The target was a bacterial nitroreductase domain-containing protein.

Target sequence: MENQVLKALKERRSVRKYKAEQITDAELTAVLEAGTYAATGKGLQDPWIVAVQNEEIKAQLIRMNAEVMGTTGNPYYDAPTIVLVFASAPEQWPNALQDASLVLGNMMLAAHAVGLGSCWINRELQMFSTDEGKALMSRFGLPDGLIGVGALSLGYADGEPRLAKPRKENYYRIVK

Starting minibinder sequence: SPEAWSPEMQDIVRRMKIFAQNWLLNLDGEMDDEEIEEIQRAAEEAARLVEQIERSLGAGRVDPEALRQLRAVQERLN

Modelled complex:
């Protein structure tokens, strides 16, 4: 069985090289909106999404993330847009990470559907646990008590995406 | 030598120690096995070199060759 959604689920790959050209507002809005339609526990819509295109704030994010990595490059692969996802602490909402992960997953698929590349970037938990990270969340207008869950690099892919590696043997079971 | 143990070299050692200790955090979405193995090898090499440099410093010596090798590891990761 094939359709556009099933094809996208199989073909979408992480993109780690981006063109410098910024995506359009229509493309960005389509991605963000898709994120807001992710399933959330109790329908709470607990996650928060912050899209960053401002050059000064991107430079701050790059430096903060590289500090956690212990490297000097750009952890976001020079993507022109960085999309951050935050959530309640798991102590406050046990499904907070699951909800936020579905938001990130929806946005990755939506990016592919509109012709963009994306990549899940790690280290946001560590970045936003620092005093600097908390001050930045306050600058974004976010409520207190949130944690960083993850980010997407987002932009036009520079080059062909890699092919998916083979799925592991016996990846699923069917019990009838 | 003060020149060999510059602020730049101190920053390289500091960063590479972080990288070696926490390299699993550096794995982003959908890396293949070859990419993961390269990061792991780099982390193991960085750990060895950092230990060597710190041991030499504890003995009152700067090890310029180990510092050059550590810089090369850092450059491969960028």
């Amino acid at each position: 069985m094939e359709n556009q959604v099933l094809k996208a689920l199989k073909e979408r790959r992480s993109v780690r090289k981006y063109k410098a050209e910024q995506i359009t507002d229509a493309e960005l809005t389509a991605v963000l909106e898709a994120g807001t339609y992710a399933a959330t526990g109790k329908g709470l819509q607990d996650p928060w999404i912050v899209a960053v295109q401002n050059e000064e704030i991107k430079a701050q994010l790059i430096r903060m993330n590289a500090e956690v990595m212990g490297t000097t490059g750009n952890p976001y692969y020079d993507a022109p847009t960085i999309v951050l996802v935050f959530a309640s602490a798991p102590e406050q909402w046990p499904n907070a990470l699951q909800d936020a992960s579905l938001v990130l997953g929806n946005m990755m698929l939506a990016a592919h559907a509109v012709g963009l590349g994306s990549c899940w970037i790690n280290r946001e938990l560590q970045m936003f646990s620092t005093d600097e990270g908390k001050a930045l969340m306050s600058r974004f207008g976010l409520p207190d008590g949130l944690i960083g869950v993850g980010a997407l690099s987002l932009g036009y892919a520079d080059g062909e995406p890699r092919l998916a590696k083979p799925r592991k043997e016996n990846y699923y079971r069917i019990v009838k | 030598s003060p020149e060999a143990w510059s602020p730049e070299m101190q920053d390289i050692v500091r960063r590479m120690k972080i990288f070696a200790q926490n390299w699993l955090l550096n794995l982003d979405g959908e890396m293949d096995d070859e990419e993961i193995e390269e990061i792991q090898r780099a982390a193991e090499e960085a750990a060895r070199l950092v230990e060597q440099i710190e041991r030499s410093l504890g003995a009152g010596r700067v090890d310029p060759e180990a510092l050059r090798q550590l810089r090369a590891v850092q450059e491969r990761l960028n």

Every structure and effect described here came from computational prediction, not from measurement.

The first design made two replacements in the binder's first helix, R15H and N26M, and scored below its parent, the starting sequence. R15 had formed a salt bridge with target E67, packed against target G70 and T72, and hydrogen-bonded to the target T71 backbone. The shorter histidine managed only a hydrogen bond to E67 and packing on G70. M26 still lay against target M69 but could not donate asparagine's hydrogen bond to that residue's backbone. Either loss could have contributed.

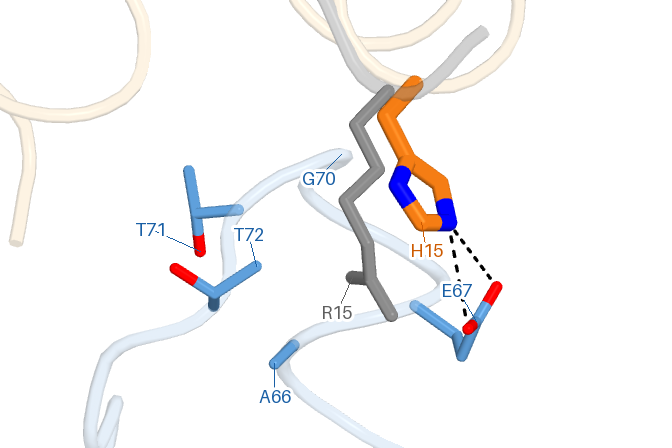
R15H near target E67, G70, T71 and T72, with the old side chain in gray, the new one in orange and target residues in blue. Here and below, any dashes link polar atoms that lie close in one sampled model; the description keeps to bonds found in a majority of the models.

With L25F in the first helix and D28H in the following loop, predicted affinity decreased. L25 had packed on target Q126 while its backbone bonded to target N122 and R123, whereas phenylalanine only grazed the latter pair. H28 retained the aspartate's contacts with target Y77 and I121, but lost a bond to the N122 backbone and exchanged a salt bridge with R123 for a hydrogen bond.

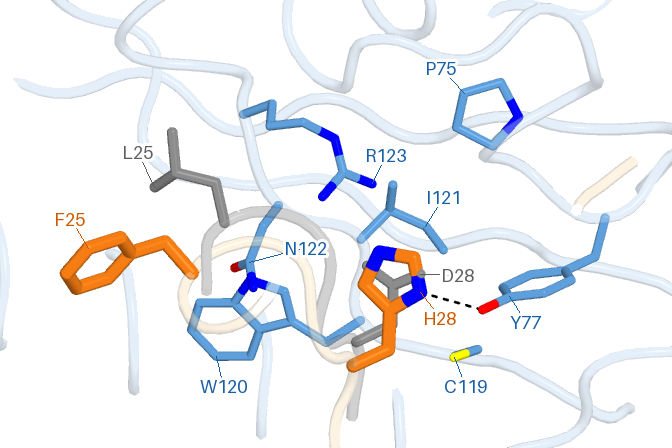
D28H and L25F beside target Y77, I121, N122 and R123.

Another pair at these positions, L25R and D28T, scored far below the parent. The binder could not be placed reliably on the target, so no new contacts could be read. Threonine lacks the charge that had paired D28 with target R123, and an added arginine might have been repelled there, but this remained conjecture.

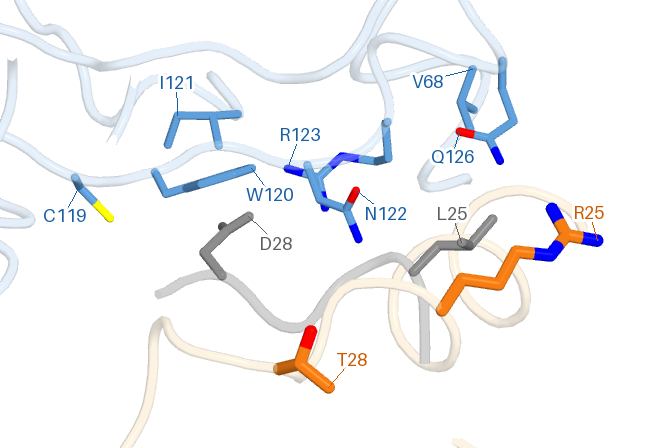
D28T and L25R, overlaid on the parent's pose, near target N122, R123 and Q126.

The design carrying I18Y in the first helix and G29S in the loop underperformed in silico. Y18 packed on target V68 instead of G70, and binder F19 also lost its contact with G70. S29 preserved glycine's backbone bonds to target S14 and R16, but gave up the one to target W120 and added no packing in return. The effects of the two replacements could not be separated.

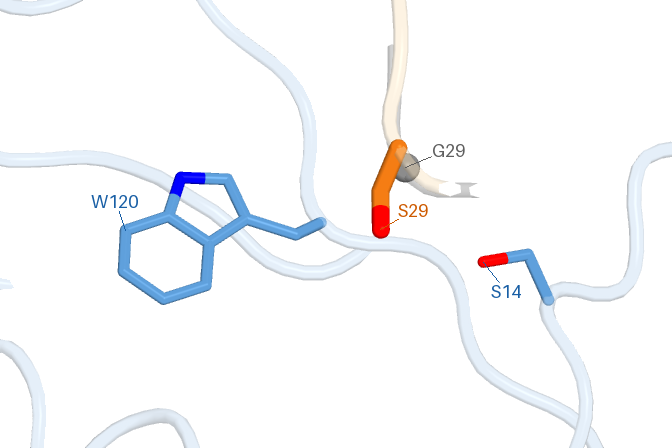
G29S with target S14 and W120.

Predicted affinity decreased when E30D in the loop was combined with L67V in the third helix. Binder position 67 had no lasting target contact before or after. D30 kept the salt bridges to target R12 and R13 and the hydrogen bonds to target S14, but no longer packed on R13. Nearby, binder D28 lost contacts with target I121 and N122, and binder G29 its bond to target W120. An acid shorter by one methylene may have fitted less well, although an effect of valine within the binder could not be excluded.

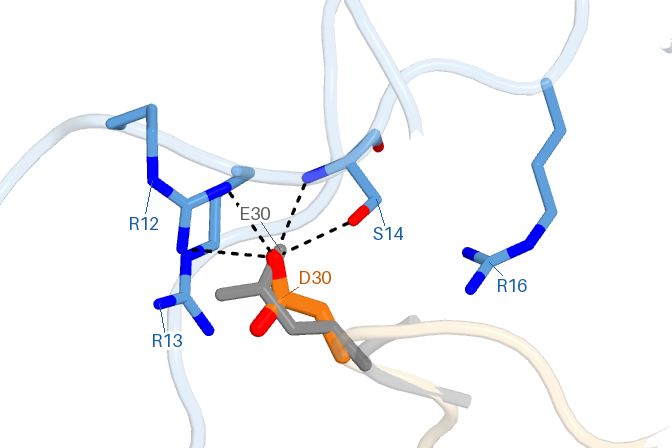
E30D among target R12, R13, S14 and R16.

Pairing L25F with the loop replacement L27E put the design far below the parent. Phenylalanine again lacked leucine's contacts, while E27 gained a backbone bond to target N122, which L27 had only brushed. Further along the loop, binder G29 lost its bonds to target S14 and R16, and binder E30 its packing on target R13. The damage therefore seemed to extend beyond the replaced residues.

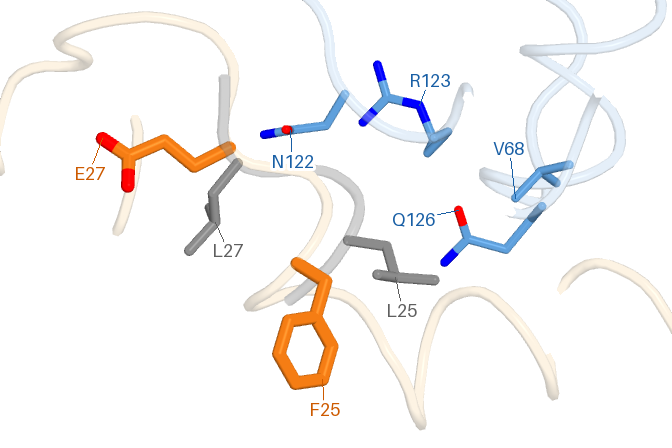
L25F and L27E near target V68, N122, R123 and Q126.

R15Q and E30Y together brought a large decrease in predicted affinity. No dependable bound arrangement emerged, leaving only the parent's contacts as a guide. Both replacements removed a charge that had met an opposite one, binder R15 at target E67 and binder E30 at target R12 and R13. The binder had plausibly lost two anchors at once.

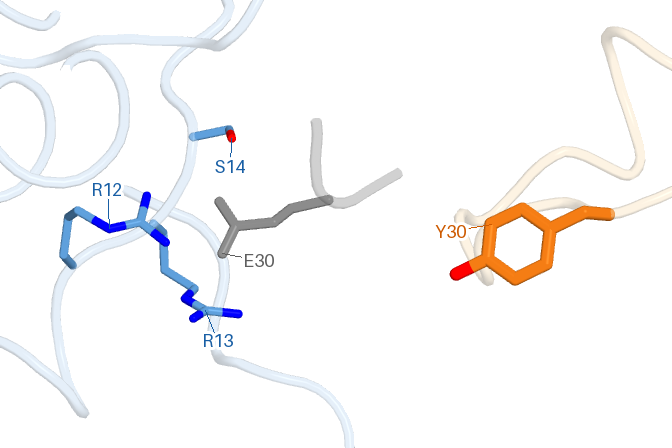
E30Y, superimposed on the parent's pose, with target R12, R13 and S14.

A design combining N26F with E30D scored below the parent. F26 packed against target M69 and T71, but its ring offered no hydrogen bond to the M69 backbone. D30 once more kept glutamate's polar contacts while losing the packing on target R13. The added hydrophobic contact was evidently not enough to make up for what the pair gave away.

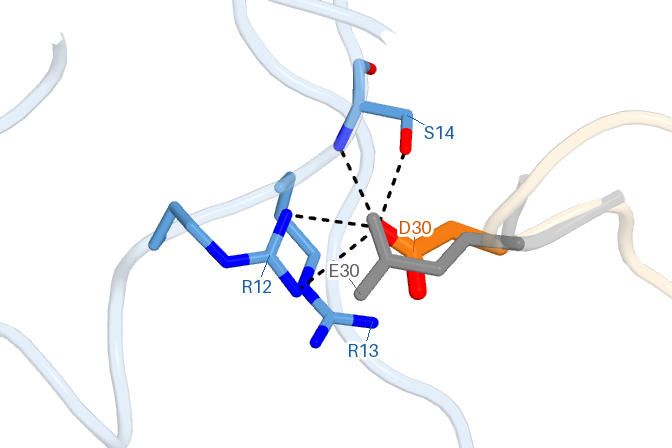
E30D beside target R12, R13 and S14.

Introducing N26I and E30W gave a design that underperformed in silico. Isoleucine lost both the bond and the packing with target M69. Tryptophan reproduced none of glutamate's contacts with target R12, R13 and S14, and scarcely reached target R16. Binder G29 and E35 also lost their links to R16. A bulky, neutral ring appeared ill suited to this arginine-rich target loop, though the isoleucine may have shared the blame.

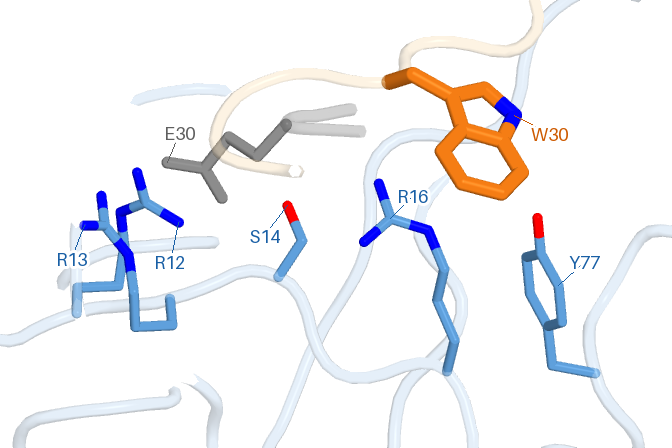
E30W with target R12, R13, S14, R16 and Y77.

When E30S was joined by E35D in the second helix, predicted affinity decreased. Serine surrendered the salt bridges to target R12 and R13, and D35 those to target R16 and R162. The binder shifted on the target, and its D32 took up contacts with target R12 and S14, while its L25 and N26 stopped packing on target Q126 and M69, respectively. The two glutamates may thus have helped to hold the binder in register.

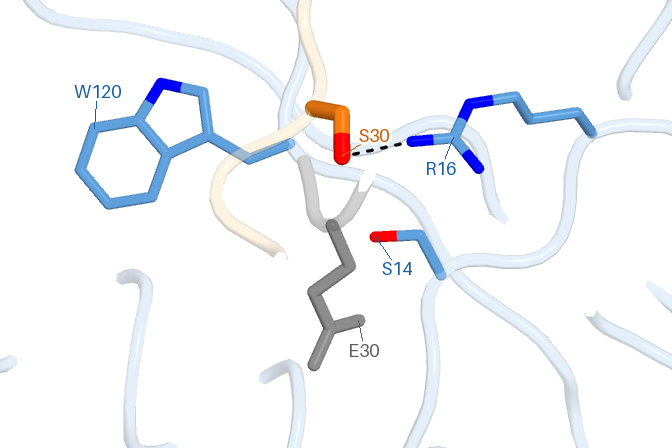
E30S near target S14, R16 and W120, with the parent overlaid on the new pose.

The design with L25R and N26Q scored about level with the parent and was not carried forward. R25 made only glancing contact with target N122 and R123. Q26, however, preserved asparagine's bond and packing with target M69, reached the target V68 backbone with another hydrogen bond, and engaged R123. The longer amide may have offset the contacts lost at binder position 25.

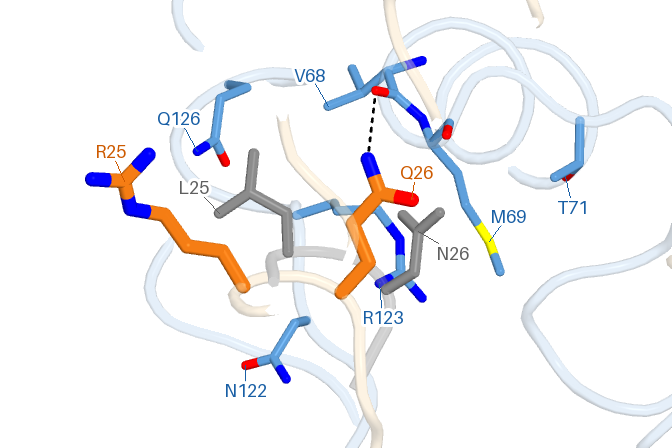
N26Q and L25R among target V68, M69, N122, R123 and Q126.

With R15S and L25F, the binder underperformed by a wide margin in silico, and its position on the target was too uncertain to interpret. Serine has neither the charge nor the reach with which R15 had engaged target E67 through T72. That was a plausible cause, but L25F had also appeared in two earlier designs that scored below the parent.

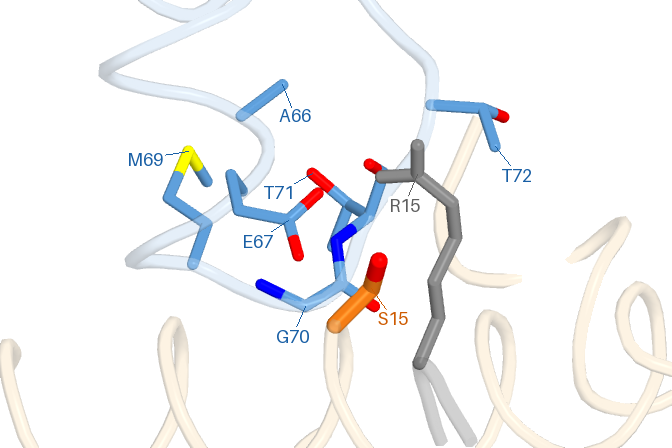
R15S, placed on the parent's pose, near target E67, G70, T71 and T72.

Two aromatic replacements, I18W and D28Y, sharply decreased predicted affinity. W18 packed on target V68 and M69 in place of G70. Y28 abandoned the aspartate's contacts with target Y77, I121, N122 and R123, instead lying against target W120 and bonding through its backbone to target R16. Binder G29 lost its bonds to target S14 and R16, suggesting that the added bulk had disturbed the loop.

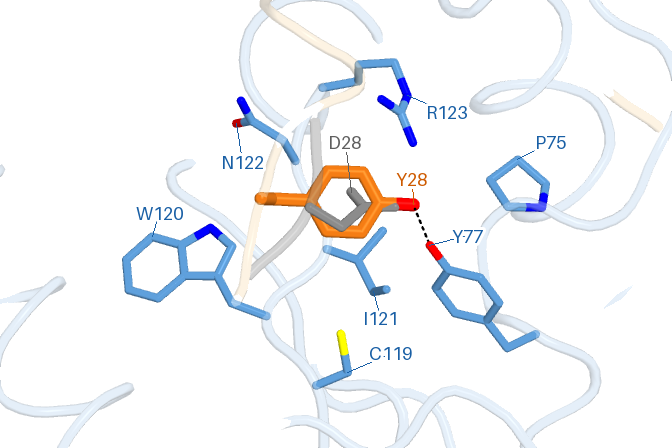
D28Y beside target Y77, W120, I121, N122 and R123.

The design pairing G29Q in the loop with Q74H in the third helix outperformed in silico and became the new parent. Q29 kept the backbone bonds to target S14 and R16 and traded glycine's bond with target W120 for packing against that residue. H74, like the glutamine before it, hardly met target T72. Binder L27 gained a bond to target N122, and binder N78 further contacts with T72. Meanwhile, binder D28 lost its contacts with target I121, N122 and R123, so its salt bridge was apparently dispensable here. Packing on W120 was a plausible source of the gain, but neither replacement was tested alone.

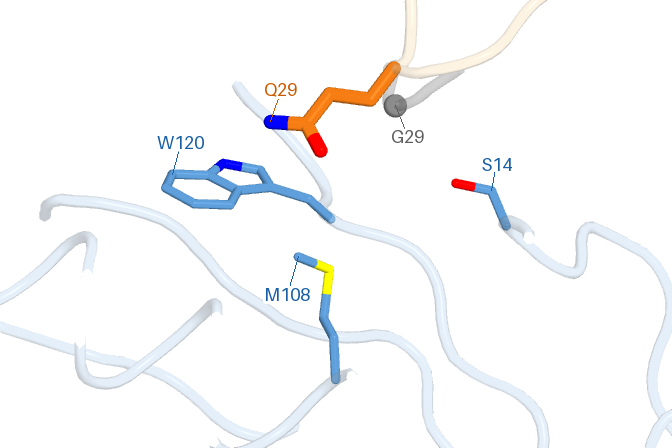
G29Q with target S14, M108 and W120.

On this parent, R15H and N26H produced a large decrease in predicted affinity. As in the first design, H15 reduced the salt bridge with target E67 to a hydrogen bond and lost the contacts with target T71 and T72. H26 packed on target M69 without bonding to its backbone. The recurring pattern suggested that one or both of the original polar interactions mattered.

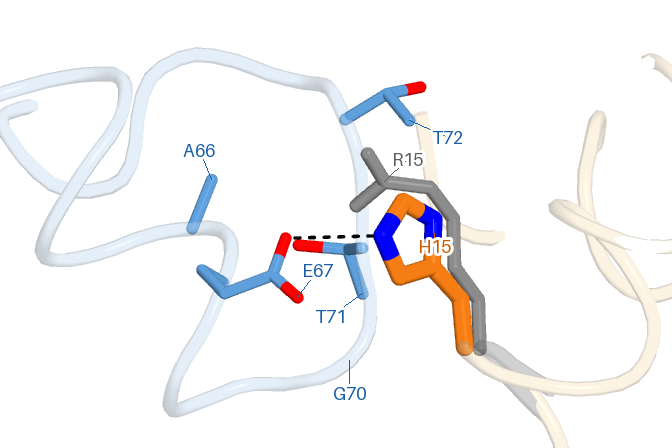
R15H alongside target E67, G70, T71 and T72.

With F19Y in the first helix and N78Q at the C-terminus, predicted affinity increased, and this design became the parent. Y19 kept the packing on target G70 and extended it to target T71. Q78 retained hydrogen bonds to the side chain and backbone of target T72, but lost the packing there and a bond to target G73. Binder L25 regained a backbone bond to target N122. Tyrosine's wider coverage may have helped, although these mixed changes did not clearly explain the gain.

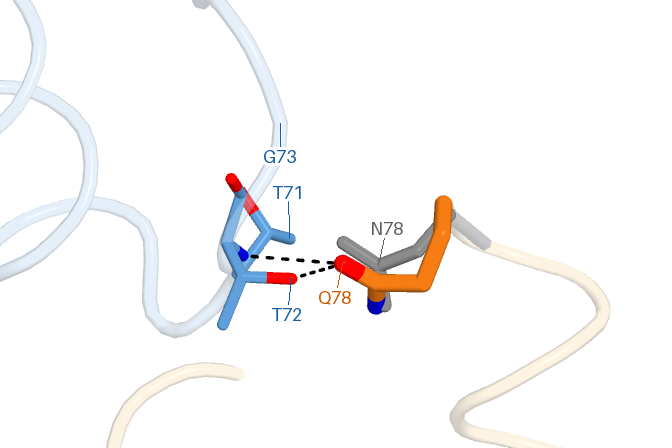
N78Q near target T71, T72 and G73.

E30D, combined with the reversion Q78N, scored far below the new parent. D30 again held its salt bridges but lost the packing on target R13. N78 recovered its bond to target G73 and packed on target T71. These modest changes did not account for the size of the drop. Still, every design containing E30D had underperformed, each with a different partner, which pointed to a preference for glutamate's length.

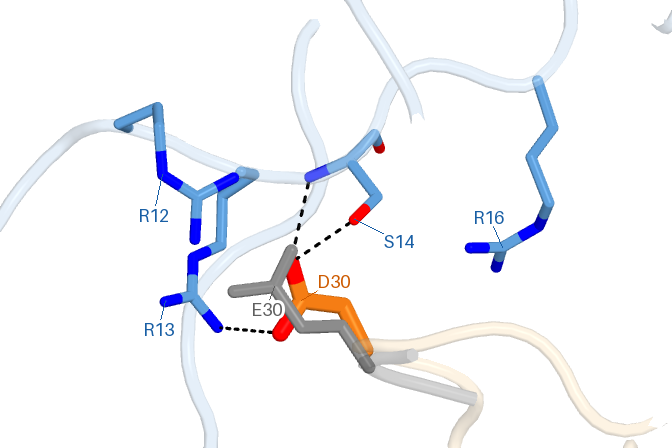
E30D with target R12, R13, S14 and R16.

The best design overall carried F19Y, G29Q, Q74H and N78Q, and scored far above the starting binder with a confidently predicted interface.

Final sequence: SPEAWSPEMQDIVRRMKIYAQNWLLNLDQEMDDEEIEEIQRAAEEAARLVEQIERSLGAGRVDPEALRQLRAVHERLQ

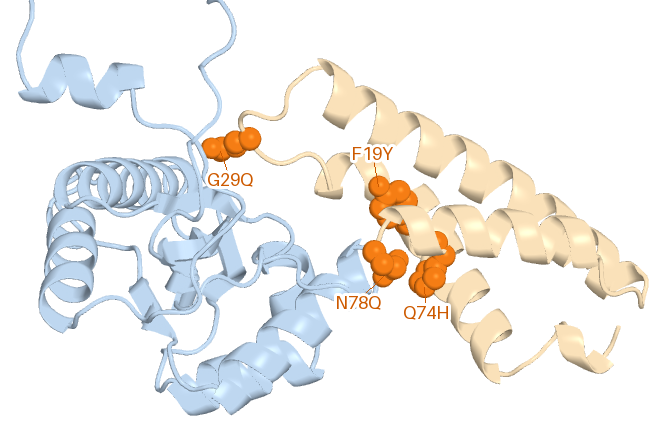
The final complex, with the target in pale blue, the binder in pale orange and side chains that differ from the start as orange spheres.

Taken together, the predictions favored an acidic binder loop and second helix facing the target's basic residues. Binder E30 met target R12, R13 and S14, and seemed to need both its charge and its length. Binder D32, D33 and E35 formed salt bridges with target R162, K165 and R16, although the first two were never varied. The preferred loop also kept aspartate at position 28 against target Y77 and placed glutamine at 29 against target W120.

Along target E67 to T72, the predictions favored a long, positive arginine at binder position 15, isoleucine at 18, tyrosine at 19, an amide at 26 able to bond to the target backbone, and glutamine at 78. They disfavored designs with shorter side chains at 15 or 35, substitutes for E30 or D28, aromatic rings at 18 or 25, or loss of the amide at 26. Because replacements always came in pairs, each single-position preference remained an inference.